Target, tRNA pseudouridine synthase B from Pseudomonadota (possibly a single domain): MGRRKKGRNISGILLLDKPAGITSNGALQRVKSLFFAQKAGHTGSLDPIATGILPICLGEATKFSGFLLNADKSYVAECQLGVVTRSGDTEGEVVSERPVEGVTEEKITQALQQFKGDIQQIPPMHSAIKVNGQPLYKLAHQGIEIEREPRQVTIFELEFISYDAEAERMVIQVHCSKGTYVRTLVEDIGEVLGCGAHVTALRRTTLGPYLEQDVLTMEQLELIREEEDKSGLDQRLLSLDSAVDDYEAVVLDADSSYYIRQGQPVQISGAPDQGWIRIYNEQKEFLGVGEIDSDGRVAPRRLVASS

Starting minibinder, 74 residues: MRIKLIIREETEHGLITQTITITGPEELAKELAREIIAGFQEEWEEMGYKAVINVTYTDDDGNVSTETFKSPAQ

Modelled complex:
Amino acid sequence: MGRRKKGRNISGILLLDKPAGITSNGALQRVKSLFFAQKAGHTGSLDPIATGILPICLGEATKFSGFLLNADKSYVAECQLGVVTRSGDTEGEVVSERPVEGVTEEKITQALQQFKGDIQQIPPMHSAIKVNGQPLYKLAHQGIEIEREPRQVTIFELEFISYDAEAERMVIQVHCSKGTYVRTLVEDIGEVLGCGAHVTALRRTTLGPYLEQDVLTMEQLELIREEEDKSGLDQRLLSLDSAVDDYEAVVLDADSSYYIRQGQPVQISGAPDQGWIRIYNEQKEFLGVGEIDSDGRVAPRRLVASS
Amino acid sequence: MRIKLIIREETEHGLITQTITITGPEELAKELAREIIAGFQEEWEEMGYKAVINVTYTDDDGNVSTETFKSPAQ
Repeated sequence: MGRRKKGRNISGILLLDKPAGITSNGALQRVKSLFFAQKAGHTGSLDPIATGILPICLGEATKFSGFLLNADKSYVAECQLGVVTRSGDTEGEVVSERPVEGVTEEKITQALQQFKGDIQQIPPMHSAIKVNGQPLYKLAHQGIEIEREPRQVTIFELEFISYDAEAERMVIQVHCSKGTYVRTLVEDIGEVLGCGAHVTALRRTTLGPYLEQDVLTMEQLELIREEEDKSGLDQRLLSLDSAVDDYEAVVLDADSSYYIRQGQPVQISGAPDQGWIRIYNEQKEFLGVGEIDSDGRVAPRRLVASS
Repeated sequence: MRIKLIIREETEHGLITQTITITGPEELAKELAREIIAGFQEEWEEMGYKAVINVTYTDDDGNVSTETFKSPAQ
């Protein structure tokens, strides 16, 4: 038996333009407070240095955050050539510095081609993991061996934007699958160029169906709250089904809607043969997300609670 | 001793699973595992990750034990 939760029972998805210099959890808590929401979650953090799209799921929308966590993403990365850091960005200590010699826009473009498509990455051992009392080679000397498994990711697009030869800074655009570490990608590009590199600025420009032109800044949200109160904030929420906009839709009649809401799979004429689907009733209300089961029925997987 | 850490995290990169295997003298391997786990827990606190680590210890005699560490914020 759970305790009564504080805050409003408000559901929807806010697309926040997360500012640099705060954590995603910090941004989440500020938005949750601003909406006075009972329940909130984000759909994949951004590093403190990063800006851009951070979907904030309120209330029932939190049931769909998993679909956004695994969505493809796009970024614009600003990179410093010739400098490698522990973290792969400006938050870590400098590890090495090398001359940036012979690097041109053409050489950068050629290097980028090597990373398009399926590549392997070993997730970084983040700076929060402190094995800094002993370098790894000393651990091997003491009879310790550490093995880390690589993961496949897909780089769908990797494009040159600009190169400032005097500053030795390049800007690239990346469209990539879940699990891609852009910091690792930038480091690897820097190694192909012969000089090393790290990320100096990172902006997430797309996440699944969401585009950066649809975001609101924290300042905009505060102004809306001041001028239009919480109801104005509520009007800026995207619907729950926006998170799964690319799934095929199924419309259920009243009887099937009743049974699906009870958690029972239903047989529907004309349903897809397999995969995830979005479920609506005849009044076009979003009921949730389902999956086609082995018997060809629509099986509920994530349902919006009825009032 | 062999220590296998399977780390599952909800991050900005999506749901990430990592596998780290430590092989070596029992006390040193356990100390290193504790340091790695503590580092992940610190990151979870700072970033607000929903996460879990499943740890499997296999000693030189083949005896197996397990531990689980979960993020507290979730």

The site had three parts. The binder's second strand paired through its backbone with target Glu145, Glu147 and Glu149. Its first helix lay against a largely nonpolar patch that included target Ile129, Val131, Leu139, Ile144 and Ile146. The loop carrying binder Glu12 and His13 reached target Ser45 to Asp47 and Gly179 to Tyr181. All structures and effects described here were computed, and none was measured. Each round made substitutions in the parent, the best design up to that point.

In round 1, Glu12→Arg + Tyr49→His was predicted to destabilize the complex. Glu12 had hydrogen-bonded to target Ser45 and Arg204 while sitting near the like charge of Asp47, and Tyr49 had only grazed Ser45. Arginine might have been expected to relieve that repulsion, but the variant could not be placed reliably, leaving the cause unclear.

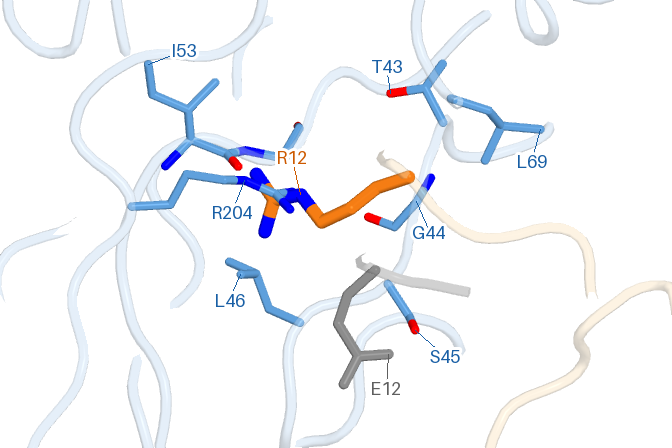
Glu12→Arg overlaid on the parent's pose near target Ser45, Leu46 and Arg204, with the old side chain gray, the new one orange and target residues blue. Each close-up shows one of several predicted models, with close polar atoms joined by dashes; the text follows the consensus of the predictions, so the two can differ.

Round 2 tried Ile20→Thr + Glu43→Ile, and the modelled interaction stayed about the same. The smaller, polar threonine only brushed target Met125, against which Ile20 had rested, while Ile43 kept the contact with target His126. New contacts elsewhere, including a hydrogen bond from binder Glu9 to His126, may have offset the loss.

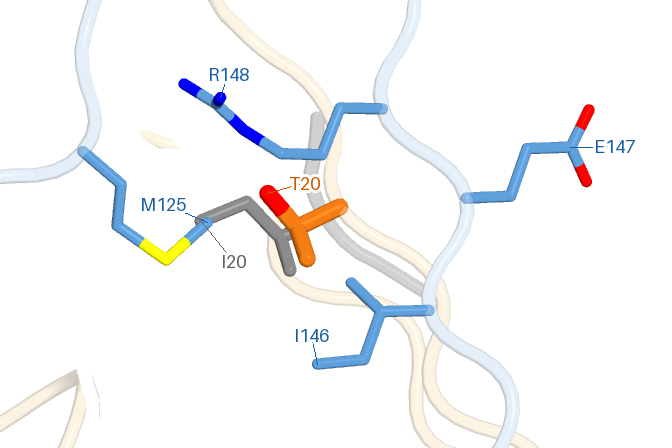
Ile20→Thr beside target Met125, Ile146, Glu147 and Arg148.

Glu12→Asp + Ala29→Gly, in round 3, was predicted to be harmless, though no gain. Aspartate kept backbone hydrogen bonds to target Ser45 and Arg204, but also kept a negative charge beside Asp47. Position 29 hardly reached target Ile144 in either form. The starting design remained the parent.

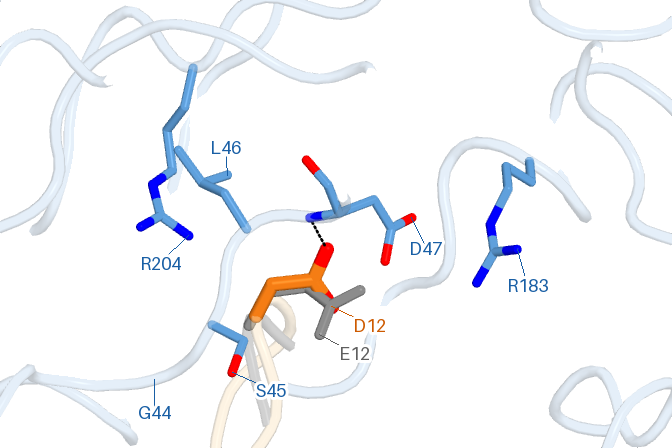
Glu12→Asp among target Ser45, Leu46, Asp47 and Arg204.

Round 4 introduced Thr11→Asn + Glu12→Met, which was predicted to stabilize the complex. Methionine retained the backbone bonds to target Ser45 and Arg204 and laid its side chain against Leu46, Asp47, Tyr75 and Leu202. Binder Tyr49 gained a hydrogen bond to Asp47, while Asn11, like the threonine, made only glancing contact. A flexible, neutral chain probably suited this partly nonpolar pocket better than an acid, although neither substitution was tested alone. The variant became the parent.

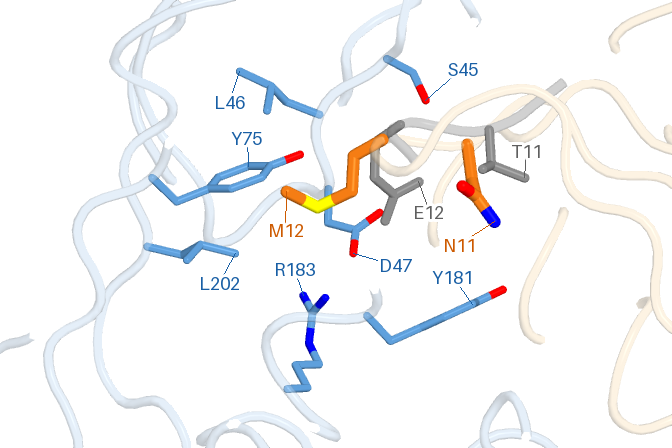
Glu12→Met + Thr11→Asn near target Leu46, Asp47, Tyr75, Tyr181 and Leu202.

With Gly14→Trp + Thr17→Tyr in round 5, the modelled interaction got much weaker. Both positions had been at the fringe of the interface. Trp14 now met target Asn70, and Tyr17 reached Leu69 and made a backbone hydrogen bond to Arg151. However, the binder moved, separating its Met12 from target Ser45 and its Glu10 from Leu69. The large rings may not have fitted the original arrangement, or the loop may have needed glycine's flexibility.

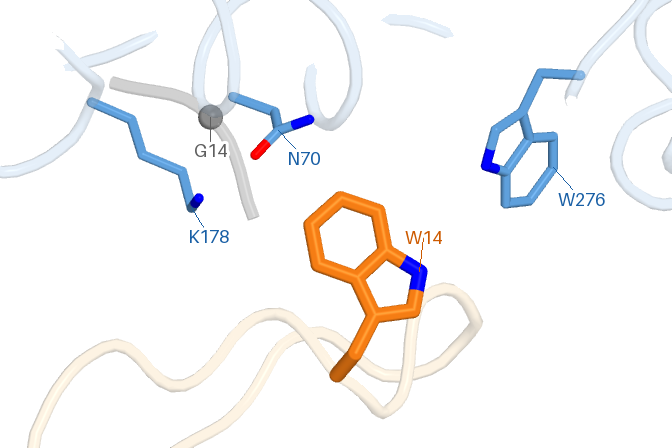
Gly14→Trp near target Asn70, Lys178 and Trp276, with the parent overlaid on the new pose.

The calculation disfavored round 6's Leu15→His + Ile16→Asp. Ile16 had nestled against target Arg151, Gly179 and Tyr181. Aspartate exchanged that for a salt bridge to Arg151, and His15 made no lasting contact where leucine had skimmed Leu69 and Asn70. The binder again shifted and lost its hold on target Ser45, so the new charge pair apparently did not replace the nonpolar fit.

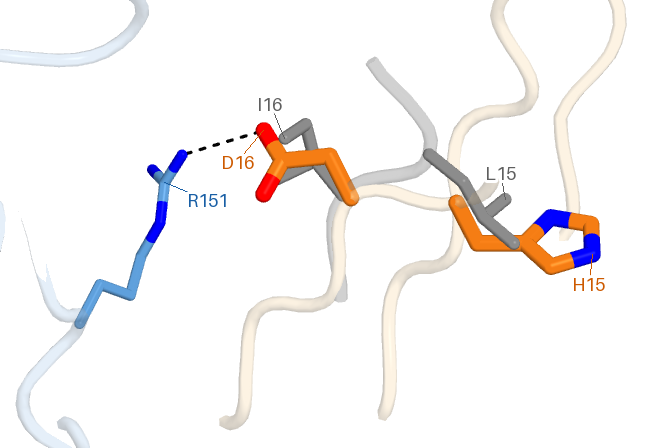
Ile16→Asp + Leu15→His with target Arg151, the parent overlaid on the new pose.

Gly14→Asp + Glu35→Ser, tested in round 7, was predicted to be harmful. Asp14 formed a salt bridge with target Lys178, and Ser35 bonded to the backbone of Lys130, where glutamate had just brushed Ile129. Yet the binder was displaced, with the same losses at target Ser45 and Leu69. As in round 5, replacing Gly14 was a plausible but unproven cause.

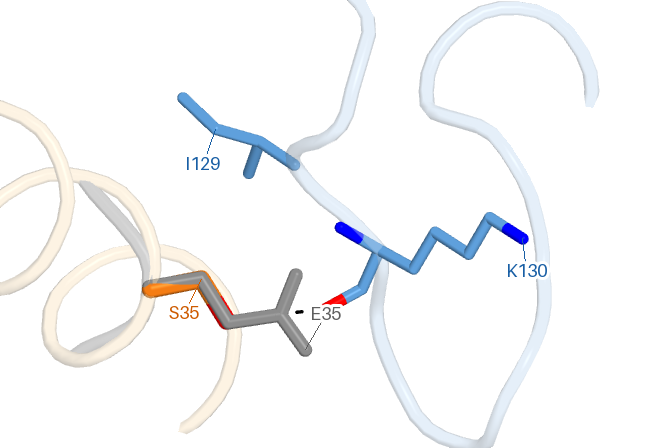
Glu35→Ser beside target Ile129 and Lys130, with the parent overlaid on the new pose.

In round 8, Met12→Tyr + Met47→His weakened the modelled interaction. Tyrosine found a hydrogen bond to target Arg183 but gave up methionine's contacts with Tyr75, Leu202 and Arg204. His47 kept target Pro48 and lost Asp47. The rigid ring seemed less able to follow the pocket, though the histidine may have shared the cost.

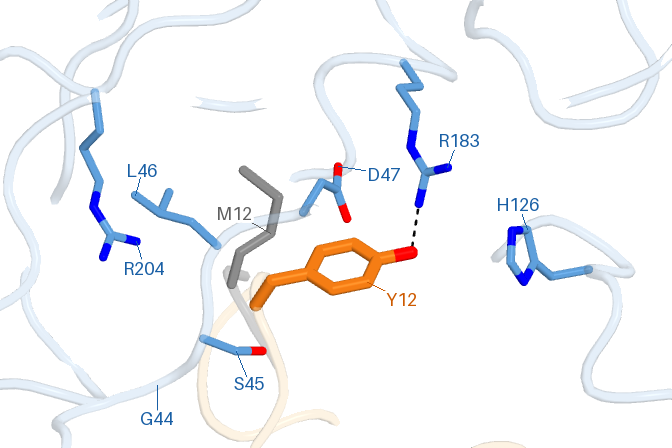
Met12→Tyr near target Ser45, Leu46, Asp47 and Arg183.

Round 9 brought Gln18→Met + Ile20→Phe, a pair favored by the calculation. Methionine covered target Pro123 as glutamine had, but with a nonpolar side chain. Phenylalanine kept isoleucine's contacts with Met125 and Arg148 and extended to Pro123. Binder Asn11 gained a hydrogen bond to target Tyr181, although Met12 lost its backbone pairing with Ser45. Fuller burial of the proline and methionine surface was a likely benefit, and both substitutions were carried forward.

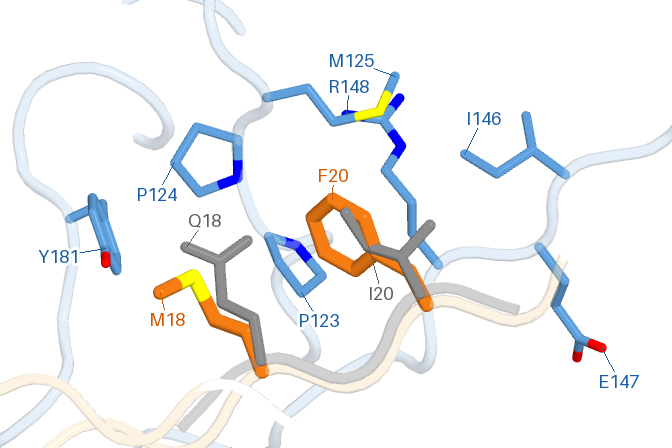
Ile20→Phe + Gln18→Met against target Pro123, Met125 and Arg148.

Met12→Glu + Phe20→Ile restored two starting residues in round 10 and was predicted to destabilize the complex. Glutamate regained the pairing with target Ser45 and formed a salt bridge with Arg183, but lost Leu46 and Tyr75 and put a negative charge back beside Asp47. Isoleucine held only Met125, releasing Pro123 and Arg148. This suggested that Met12, Phe20 or both had contributed to the earlier gains.

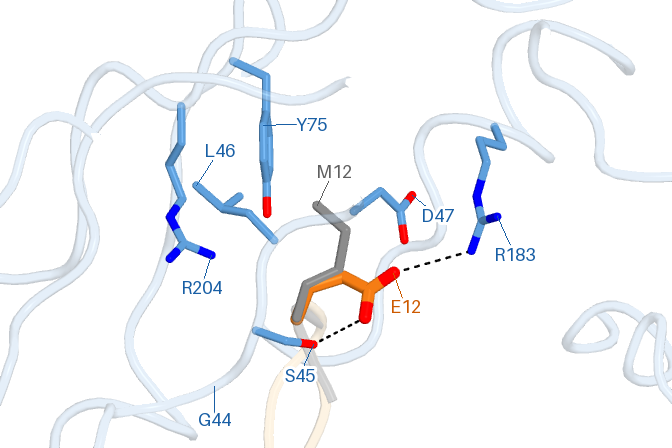
Met12→Glu among target Ser45, Asp47, Tyr75 and Arg183.

Round 11 paired Phe20→Leu + Ala29→Met, and the calculation strongly disfavored the result. No dependable arrangement emerged, so the contacts offered no explanation. Leucine may have covered target Pro123, Met125 and Arg148 less well, but even threonine had been tolerated there in round 2. Crowding by Met29, where alanine had scarcely reached target Ile144, was another possibility.

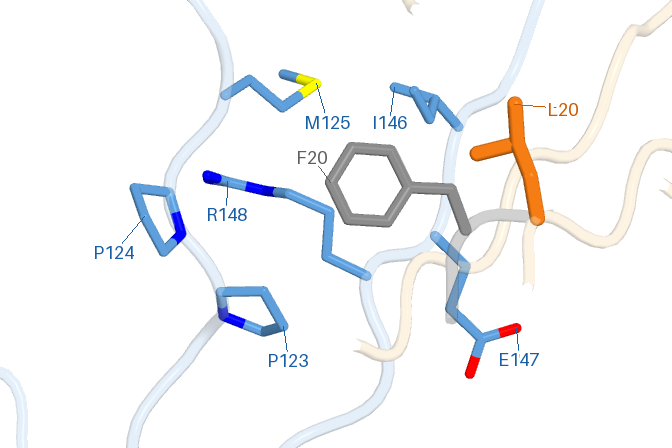
Phe20→Leu overlaid on the parent's pose near target Pro123, Met125 and Arg148.

Ile16→Val + Leu32→Val, in round 12, was predicted to be helpful. Val16 kept target Arg151 and Tyr181 but no longer touched Gly179. Val32 kept Ile144 and Ile146 while letting go of Val131 and Leu136, and binder Met47 picked up target Asp47. Smaller nonpolar side chains may have let the surfaces settle together, but the contacts did not clearly account for the gain. This design became the parent.

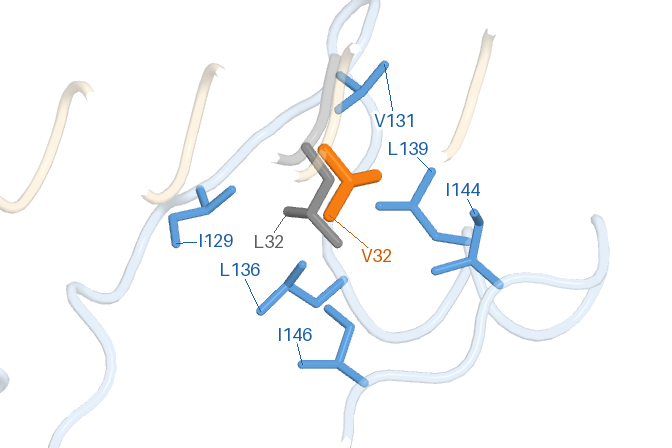
Leu32→Val facing target Val131, Leu136, Ile144 and Ile146.

For round 13, Thr17→Ile + Val32→Arg made the modelled interaction far weaker. The binder's position became too uncertain to read contacts from. Thr17 had been peripheral, near target Arg151, whereas Val32 had sat against Ile144 and Ile146. Forcing a long, charged side chain into that nonpolar patch seemed the likelier problem.

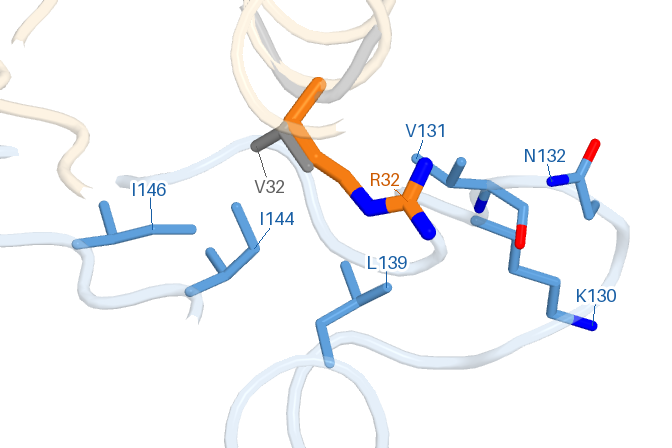
Val32→Arg overlaid on the parent's pose near target Val131, Leu139, Ile144 and Ile146.

Round 14's His13→Trp + Gly14→Met was predicted to be very harmful. His13 had lain along target Gly179, Thr180 and Tyr181, hydrogen-bonding to the backbone of the first two. The variant gave no trustworthy placement. Tryptophan may have been too large for that spot, and the loop had again lost its glycine.

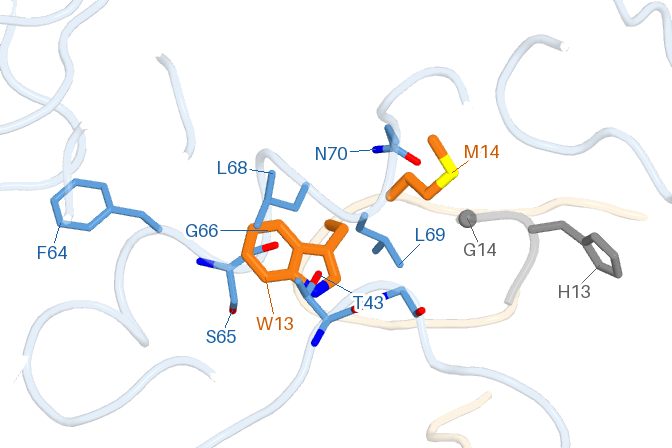
His13→Trp + Gly14→Met overlaid on the parent's pose near target Thr43, Gly44, Leu69 and Asn70.

In round 15, Leu15→Ile + Glu35→Asp was disfavored by the calculation. Ile15 touched target Leu69 but lacked the backbone hydrogen bond that Leu15 had made to Asn70. The shorter Asp35 moved from target Ile129 to Val131, and binder Leu28 and Glu31 both lost Val131. These conservative changes apparently disturbed both strand and helix.

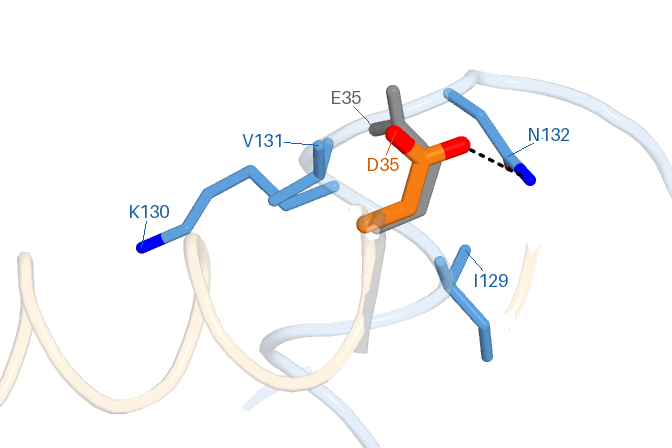
Glu35→Asp near target Ile129, Lys130 and Val131.

The best design was therefore that of round 12, carrying Thr11→Asn + Glu12→Met + Ile16→Val + Gln18→Met + Ile20→Phe + Leu32→Val. Its interface was modelled with confidence, and its predicted interaction was much stronger than that of the start.

Final sequence: MRIKLIIREENMHGLVTMTFTITGPEELAKEVAREIIAGFQEEWEEMGYKAVINVTYTDDDGNVSTETFKSPAQ

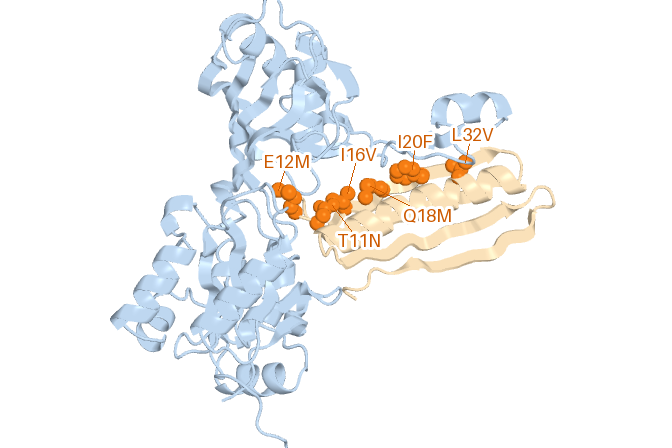
The final complex, with the target pale blue, the binder pale orange and side chains that differ from the start shown as orange spheres.

Overall, the predictions favored a binder whose Thr19, Thr21 and Thr23 paired through the backbone with target Glu149, Glu147 and Glu145, flanked by well-fitted nonpolar side chains. These were Met18 and aromatic Phe20 over target Pro123 and Met125, compact Val16 at Arg151 and Tyr181, and Leu28 and Val32 on the patch around Ile144. In the loop, they favored flexible, neutral Met12 against target Leu46, Asp47 and Tyr75, with Asn11 bonded to Tyr181, His13 along Gly179 to Tyr181, and Gly14 and Leu15 left unchanged.

The changes to avoid, by the same predictions, were charge at binder positions 16 and 32, a charged or aromatic residue in place of Met12, bulk at position 13 and any of the tested replacements for Gly14. New salt bridges gave no net benefit when the surrounding fit was lost. Because substitutions always came in pairs, each single-position preference remained an inference.